The target was a bacterial thioesterase: MSTLQTEIEIRFSDLDAYGHVNNATFFTYLETARVKLFQERFADLMQRGILFLVVEASCRYLKPIGLNDRLLIDIRTEKIGRSSFTLGYRMHNGADTTFAQAQTVMVCFDQKRQKPTELPEDFRLDLNSATESSPVPE

The starting binder was a nanobody (VHH), numbered sequentially: EVQLVESGGGLVQPGGSLTLSCAASGFTASNYWNAWYRQAPGKKRELVAYIYLDGEIVYMKSVKGRFTISRDNAKNSVYLQMNSLRAEDTAVYYCAAFKLNEEDDYWGQGTLVTVSS

Here is the predicted structure of the unmutated complex.
């Protein structure tokens, strides 16, 4: 069973003076993971005039990340609303270490009409597959 | 006649609070998305918060944790409680009611909120 997961390359420039990834950079990693795993769906929806706005984001920092750590990010769908959805993130080393747990609340927004819109049914089905830990599209 | 009428705007100090009200007449507000928008001088109108038909509430991040949208179905009214007001919240606030894929968006005339020290 495949999960929605991707690996993130840690850069020396991501580190603070203590040799740890800066806490603000965790959100950049979450965005990178989101884009890598949803790239085709996001591109399709953008062509249809649908944007996703991040309206809330949180991160619980459990362990620091250093240059030599392996960083994987798992994405799960935690909640599906009518116009919004919540993604959960787990940042880990592929073994016994979890670095962080995070969430983003996102809203489907109609760019032309400048108002929220319902999640398209095809995207809703994709989100449900992530809730059930379905295979990541190859 | 279909109307949305805002009230409650005014002058308030930074850090203060205001409650905006929006009374709907001629239609049932809960059959629509109910939203608050605002327009600051020289800027485009922007969404602030909304309530979907089933009660789902979403806030834009600029107001999350400071503003609360609510609906009282018995009074056919929508409210925006604004706390911890800042100068950048100065704007004309509009309530709106709309349905997806329909052209019948209803708008109030707006109420001015000025946050000034």
């Amino acid at each position: 069973m495949s999960t929605l997961q991707t690996e993130i390359e840690i850069r020396f420039s991501d580190l603070d003076a203590y040799g740890h990834v800066n806490n603000a950079t965790f959100f950049t990693y979450l965005e990178t993971a989101r884009v890598k795993l949803f790239q085709e769906r996001f591109a399709d929806l953008m062509q249809r005039g649908i944007l996703f706005l991040v309206v809330e984001a949180s991160c619980r920092y459990l362990k620091p990340i250093g240059l030599n750590d392996r960083l994987l990010i798992d994405i799960r769908t935690e909640k599906i609303g009518r116009s919004s959805f919540t993604l959960g993130y787990r940042m880990h080393n592929g073994a016994d270490t979890t670095f962080a747990q995070a969430q983003t609340v996102m809203v489907c927004f109609d760019q032309k009409r400048q108002k929220p819109t319902e999640l398209p049914e095809d995207f809703r089905l994709d989100l449900n597959s992530a809730t059930e830990s379905s295979p990541v599209p190859e | 006649e279909v109307q949305l009428v805002e009230s409650g705007g005014g002058l308030v100090q930074p850090g203060g609070s205001l409650t905006l009200s929006c009374a709907a007449s001629g239609f049932t507000a809960s059959n629509y998305w109910n939203a608050w928008y605002r327009q600051a001088p020289g800027k485009k109108r922007e969404l602030v918060a909304y309530i979907y038909l089933d009660g789902e509430i979403v806030y834009m991040k600029s107001v999350k944790g400071r503003f609360t949208i609510s609906r009282d179905n018995a009074k056919n009214s929508v409210y925006l409680q604004m706390n911890s007001l800042r100068a950048e919240d100065t704007a004309v606030y509009y309530c709106a009611a709309f349905k997806l894929n329909e052209e019948d968006d209803y708008w109030g005339q707006g109420t001015l909120v000025t946050v000034s020290s």

All structures and binding effects described here were predicted by computation, and none was measured.

The first variant carried Trp33→Tyr + Glu103→Asp. In the binder, Trp33 of CDR1 had rested against target Ser83, Pro116 and Thr117, whereas Glu103 of CDR3 had no stable partner. The complex was predicted to be tighter than with the starting binder, and this variant became the parent sequence. Tyr33 only grazed target Arg82 and Ser83, but Asp103 formed a salt bridge with target Arg113, and binder Leu100 and Asn101 gained contacts with Pro116 and Thr117, respectively. Closer engagement of CDR3 may have outweighed the lost tryptophan packing, although neither mutation was tested alone.

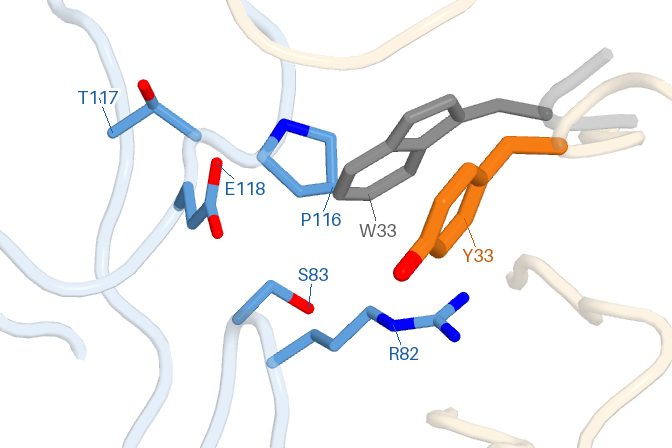
Trp33→Tyr is shown with the old side chain in gray, the new in orange and target residues, including Ser83, Pro116 and Thr117, in blue. Here and below, any dashes link polar atoms that lie close in one sampled model; the discussion ignores those that don't recur across predictions.

Glu56→Asp shortened a CDR2 side chain that had hydrogen-bonded to the backbones and side chains of target Ser83 and Ser84. In this variant, modelled binding was far weaker than in the parent sequence. No reliable pose emerged. Aspartate retains the charge but is one methylene shorter, suggesting that reach mattered here.

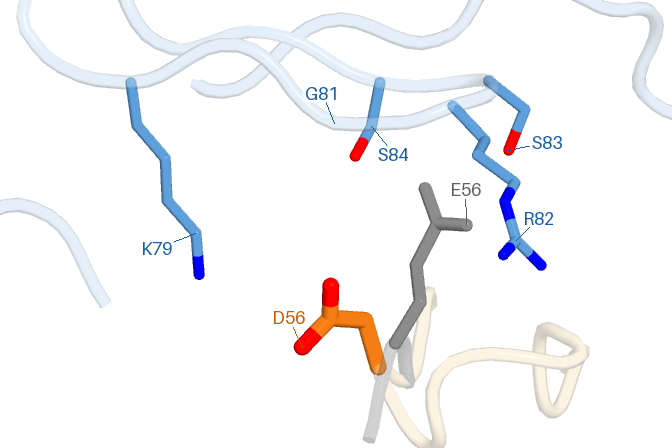
Glu56→Asp is overlaid on the parent pose beside target Lys79, Ser83 and Ser84.

Tyr33→Phe + Asp105→Glu removed a hydroxyl near target Arg82 and Ser83 and lengthened the CDR3 acid paired with target Lys115. Predicted binding moved sharply downward relative to the parent sequence. The binder could not be placed with confidence, so contacts did not explain why two conservative changes cost so much.

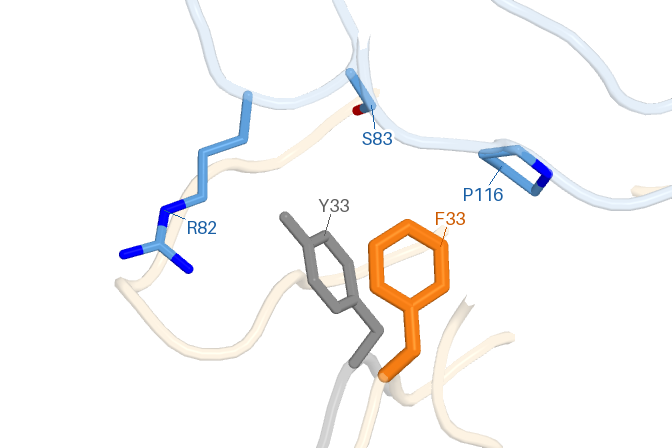
Tyr33→Phe is shown with target Arg82, Ser83 and Pro116.

Asp54→Glu + Phe98→Gln altered a CDR2 acid bridged to target Arg82 and a CDR3 ring lying against target Lys115 and Pro116. The computed complex was looser than with the parent sequence. The binder shifted, Glu54 formed no salt bridge, and Gln98 retained only Lys115. Binder Leu47 also left Pro116, and new contacts from Tyr33 and Tyr50 apparently did not compensate.

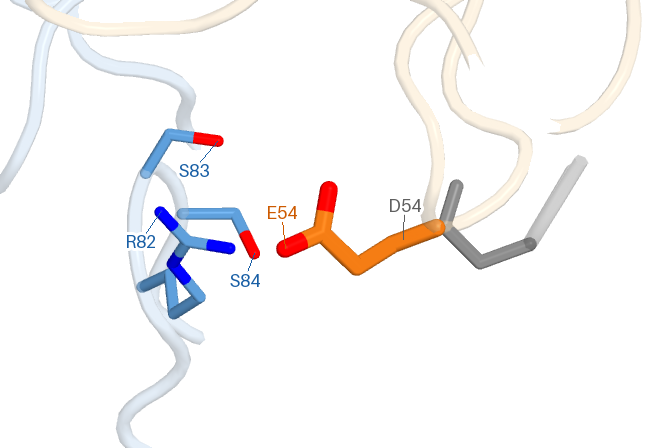
Asp54→Glu is shown near target Arg82, Ser83 and Ser84, with the parent binder overlaid on the new pose.

The next variant combined Tyr52→Asp + Phe98→Ser + Asn101→Lys. Tyr52 in CDR2 had leaned on target Arg82, Phe98 had covered Lys115 and Pro116, and Asn101 in CDR3 had hydrogen-bonded to target Thr117 and Glu118. Binding was predicted to be about as strong as in the parent sequence, which was retained. Asp52 hardly reached Arg82, Ser98 hydrogen-bonded to Lys115, and Lys101 paired with Glu118. Binder Glu56 exchanged its bonds to Ser83 for a salt bridge with target Lys79. The new polar contacts plausibly offset the lost packing and hydrogen bonds.

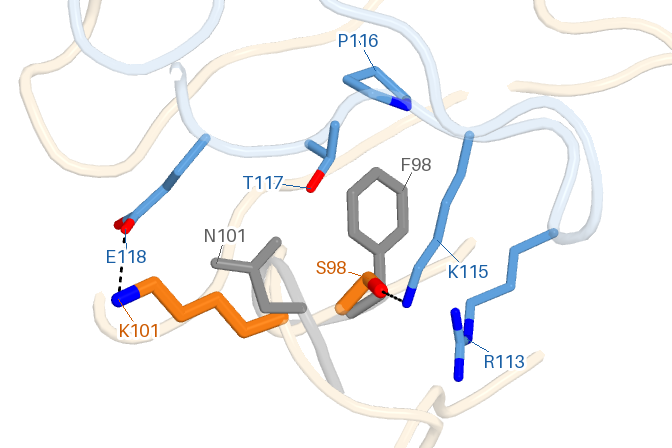
Asn101→Lys and Phe98→Ser are shown with target Lys115, Pro116, Thr117 and Glu118.

Glu56→Asp + Phe98→Leu + Leu100→Trp changed the acid bonded to target Ser83 and Ser84, the ring on Lys115 and Pro116, and a CDR3 leucine nestled among target Arg82, Pro116, Thr117 and Glu118. Modelled binding fell far below that of the parent sequence. The pose was unresolved. Asp56 had been damaging alone and could have sufficed, leaving the other mutations unjudged.

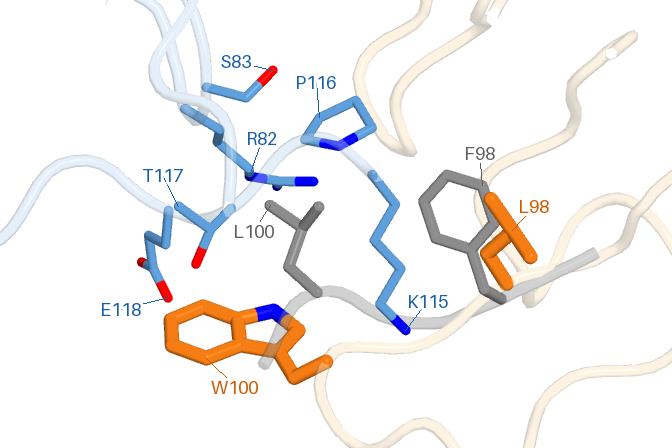
Leu100→Trp and Phe98→Leu are overlaid on the parent pose near target Arg82 and Lys115 to Glu118.

Phe98→Tyr + Asp105→Ala replaced two binder residues that had both contacted target Lys115, with Phe98 also touching Pro116. The complex was expected to be much looser than with the parent sequence. No dependable structure was obtained. Alanine cannot form a salt bridge, which offered one explanation, although the added hydroxyl might also have fitted poorly.

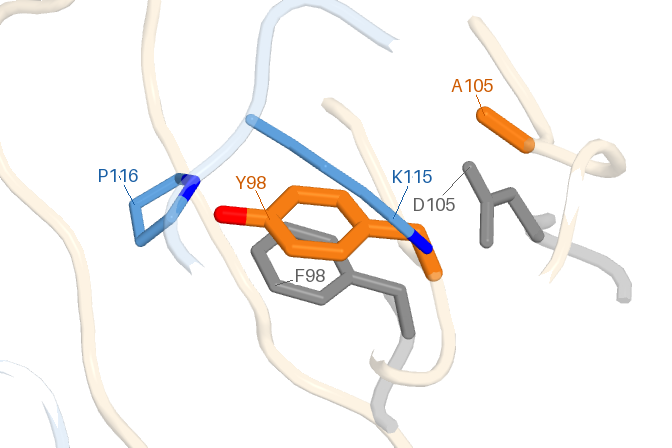
Phe98→Tyr and Asp105→Ala are shown with target Lys115 and Pro116.

Tyr52→Ile + Asp54→Met + Asn101→Tyr exchanged two CDR2 partners of target Arg82 and the amide bonded to target Thr117 and Glu118. In this variant, predicted binding was far weaker than in the parent sequence. The binding geometry was uncertain, but more hydrophobic side chains probably suited these charged target loops poorly.

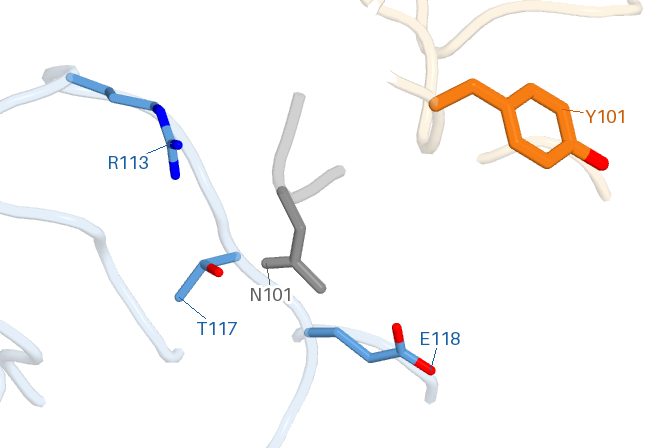
Asn101→Tyr is overlaid on the parent pose beside target Arg113, Thr117 and Glu118.

Asp54→Asn + Glu56→Asp + Asn101→Gly involved the binder's salt bridge to target Arg82 and its hydrogen bonds to Ser83, Ser84, Thr117 and Glu118. Computed binding dropped steeply relative to the parent sequence. No clear pose was found. Losing a charge and an amide may have compounded the cost of the shorter acid.

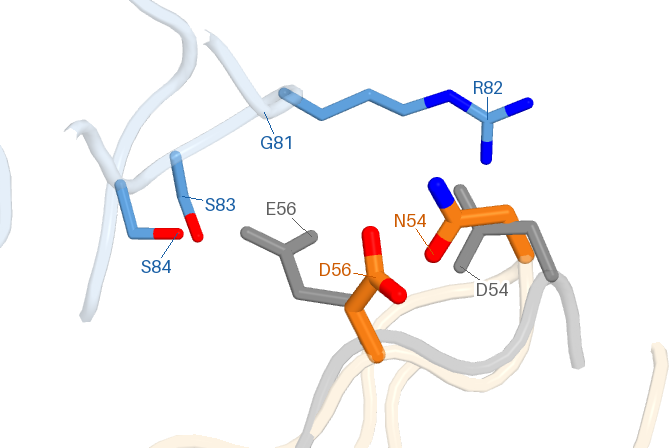
Glu56→Asp and Asp54→Asn are overlaid on the parent pose near target Arg82, Ser83 and Ser84.

Val58→Ile + Lys99→Asp + Asn101→Asp followed. Val58 in CDR2 had touched target Val107, while in CDR3 the Lys99 backbone had bonded to target Lys115, and Asn101 to Thr117 and Glu118. The modelled complex was much looser than with the parent sequence. Its arrangement remained undefined, though repulsion between Asp101 and target Glu118 was one possible cause.

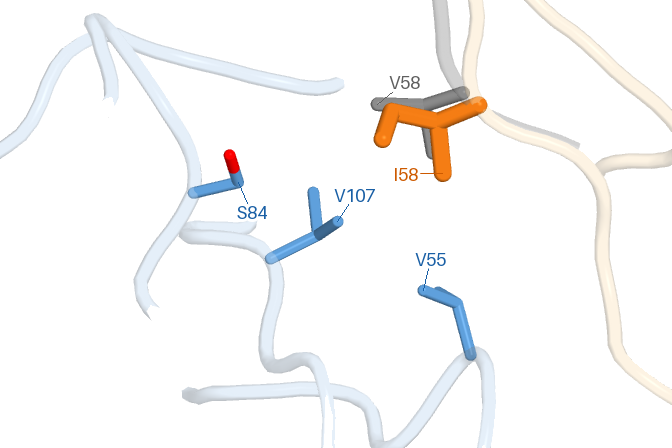
Val58→Ile is shown with target Val55, Ser84 and Val107.

Glu56→Asp + Asn101→Gly again altered the binder's partners for target Ser83, Ser84, Thr117 and Glu118, this time with Asp54 intact. Binding was predicted to be far weaker than in the parent sequence. Keeping Asp54 did not restore a trustworthy pose, consistent with the effect of Asp56 alone.

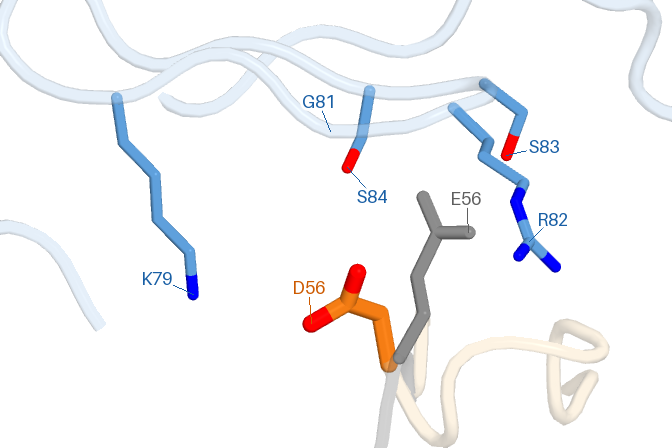
Glu56→Asp is overlaid on the parent pose near target Lys79 and Gly81 to Ser84.

Asn101→Arg changed only the CDR3 amide bonded to target Thr117 and Glu118. Modelled binding moved far downward from the parent sequence. The variant had no convincing placement. Because lysine had paired with Glu118 in another background, the bulk or geometry of the guanidinium group seemed a likelier problem than its charge.

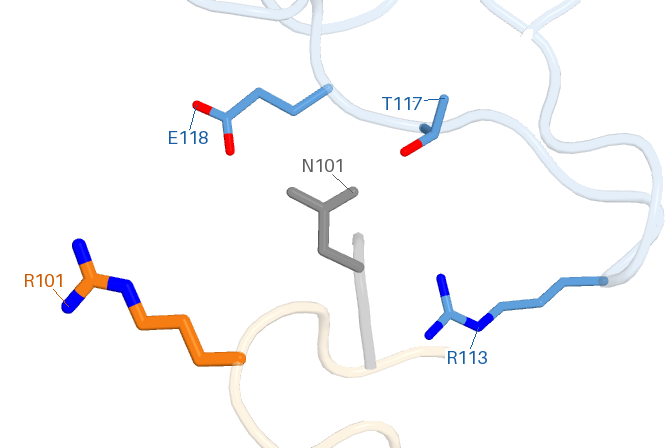
Asn101→Arg is overlaid on the parent pose beside target Arg113, Thr117 and Glu118.

Tyr33→Asp + Tyr50→His + Glu56→His changed three binder residues around target Ser83. Tyr33 had brushed it, Tyr50 of CDR2 had hydrogen-bonded to it while resting on Pro116, and Glu56 had bonded to it and Ser84. The predicted complex was far looser than with the parent sequence. Contacts could not be assigned, but histidine may have replaced neither the long acid nor the larger ring adequately.

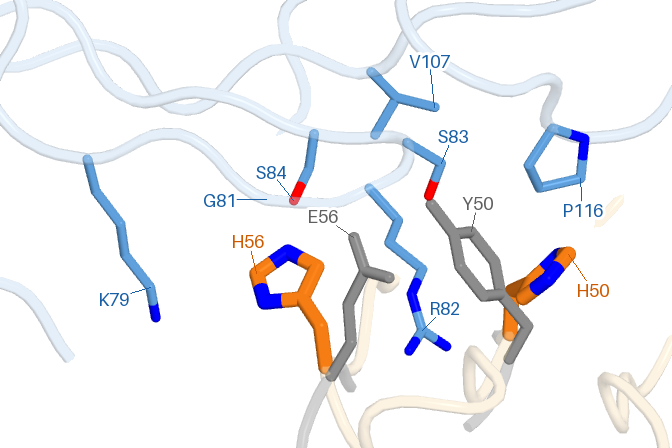
Glu56→His and Tyr50→His are overlaid on the parent pose near target Lys79, Ser83, Ser84 and Pro116.

Tyr52→Glu + Leu53→Pro + Val58→Ile lay wholly within CDR2, where Tyr52 had contacted target Arg82, Leu53 had no lasting partner, and Val58 had met target Val107. In this variant, computed binding was stronger than in the parent sequence, and all three mutations were carried forward. Glu52 hydrogen-bonded to target Ser83, while binder Glu56 gave up its bonds to Ser83 and the Ser84 backbone and paired with target Lys79. Pro53 made no steady contact, and Ile58 only skimmed target Val55, Ser84 and Val107. Sharing the polar partners between two glutamates may have helped, but no mutation could be credited individually.

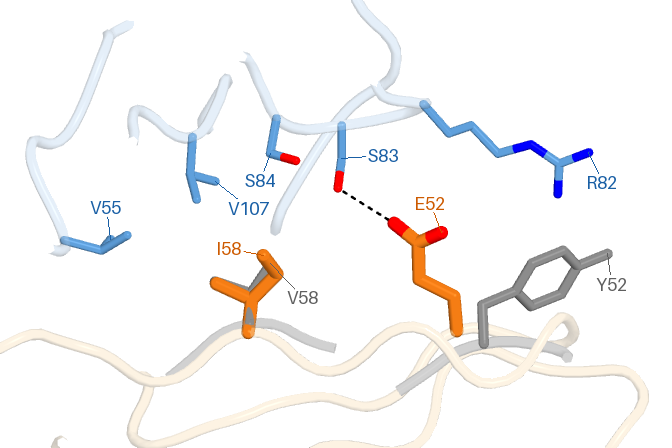
Val58→Ile and Tyr52→Glu are shown with target Val55, Arg82, Ser83, Ser84 and Val107.

Tyr50→Val + Phe98→Gln replaced two aromatic binder residues. Tyr50 had bonded to target Ser83 and lain against Val107 and Pro116, and Phe98 had covered Lys115 and Pro116. Predicted binding fell steeply relative to the new parent sequence. Val50 kept only Pro116, Gln98 kept only Lys115, and binder Leu100 also lost Pro116. Although Ile58 settled against Val107, the thinner packing around the proline probably accounted for the loss.

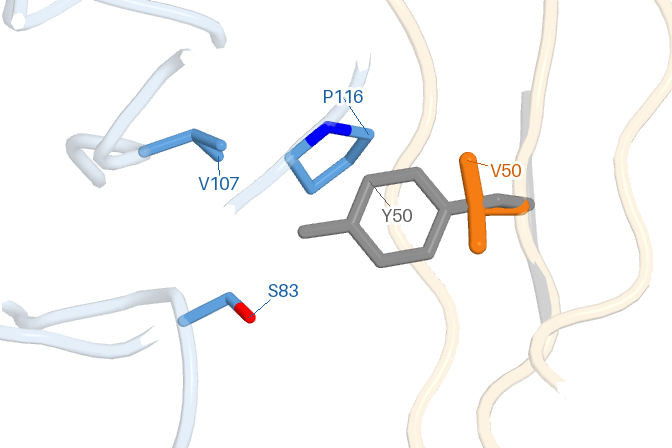
Tyr50→Val is shown with target Ser83, Val107 and Pro116.

Tyr50→Phe removed just the hydroxyl that had bonded to target Ser83. The modelled complex was about as tight as with the parent sequence, so tyrosine was kept. Phe50 still lay against target Val107 and Pro116, and binder Tyr33 gained a hydrogen bond to Ser83 as Glu52 lost one. The ring therefore seemed to matter more than its hydroxyl.

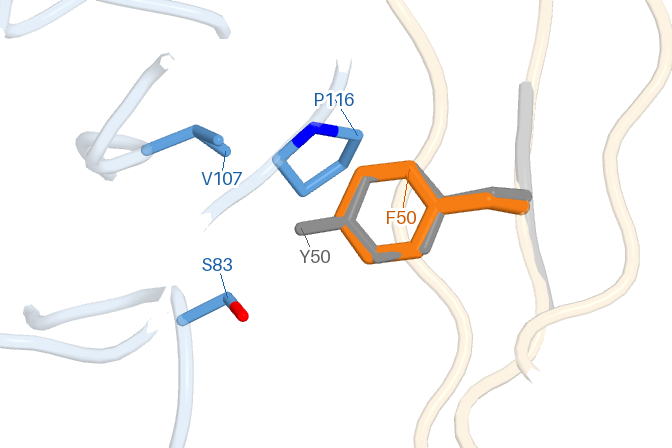
Tyr50→Phe is shown with target Ser83, Val107 and Pro116.

Tyr33→Asp, now alone, replaced the CDR1 ring that had only lightly touched target Arg82 and Ser83. Predicted binding moved upward relative to the parent sequence, and the mutation was kept. Asp33 formed a salt bridge with Arg82, binder Glu52 packed against the same arginine, and Asn101 gained packing and a backbone hydrogen bond at target Glu118. Turning a marginal contact into a charge pair probably explained the gain. The earlier loss with Asp33 thus likely reflected the accompanying histidines or the different parent sequence.

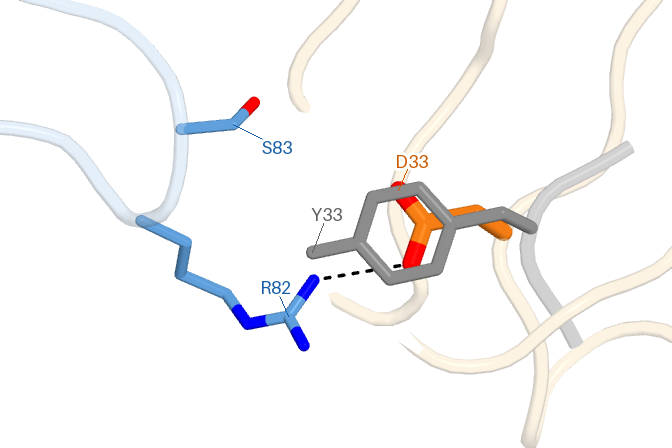
Tyr33→Asp is shown with target Arg82 and Ser83.

Tyr59→Lys + Glu102→Trp changed a CDR2 residue that had grazed target Val55 and a CDR3 residue whose backbone had bonded to target Lys115. In this variant, modelled binding was weaker than in the parent sequence. Both contacts persisted, and binder Asn101 merely switched from the backbone to the side chain of target Glu118. The contacts did not explain the decline, although losing negative charge near a basic surface might have contributed.

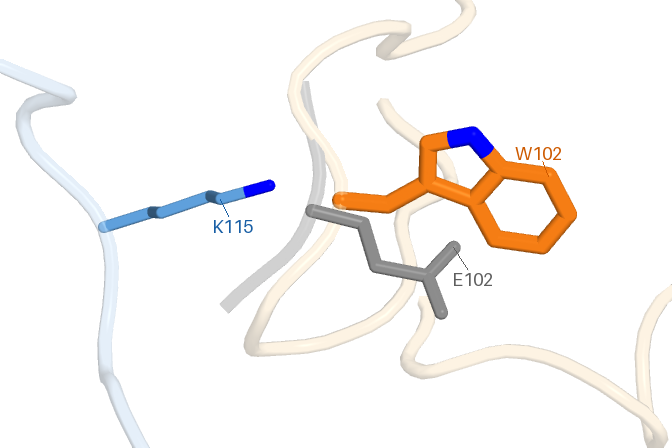
Glu102→Trp is shown with target Lys115.

The best design overall carried Trp33→Asp + Tyr52→Glu + Leu53→Pro + Val58→Ile + Glu103→Asp and was predicted to bind far better than the starting binder, with a confidently modelled interface. Its sequence was: EVQLVESGGGLVQPGGSLTLSCAASGFTASNYDNAWYRQAPGKKRELVAYIEPDGEIIYMKSVKGRFTISRDNAKNSVYLQMNSLRAEDTAVYYCAAFKLNEDDDYWGQGTLVTVSS

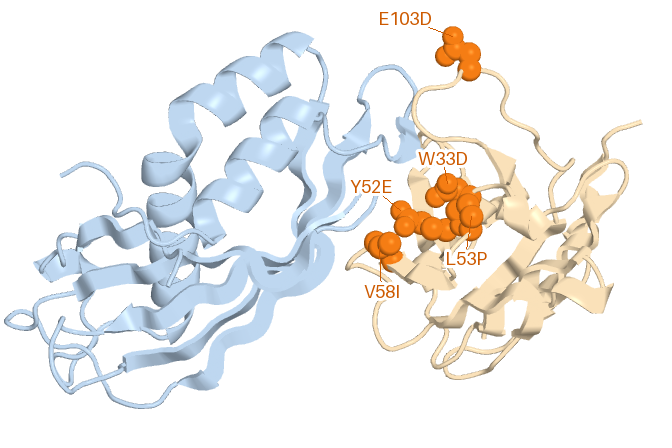
The final complex is shown with the target in pale blue, the binder in pale orange and side chains that differ from the start as orange spheres.

Overall, the predictions favored a binder that surrounded a hydrophobic center with acids. Binder Asp33, Glu56, Asp103 and Asp105 paired with target Arg82, Lys79, Arg113 and Lys115, respectively, while Glu52 hydrogen-bonded to Ser83. At the center, binder Leu47, Tyr50, Phe98 and Leu100 enclosed target Pro116, with either tyrosine or phenylalanine serving at position 50. The small amide of binder Asn101 suited target Thr117 and Glu118, and the CDR3 backbone held Lys115. In the framework, Tyr37 bonded to the backbone of target Gln114, Met60 and Lys61 rested on target Val55, and Lys64 paired with the target's own Glu56.

The predictions most clearly disfavored shortening binder Glu56 to aspartate and placing arginine at position 101. Combined mutations also argued, less directly, against altering Asp105 or removing both rings at positions 50 and 98. Replacing Phe98 was tolerated only in a variant that also gained salt bridges elsewhere.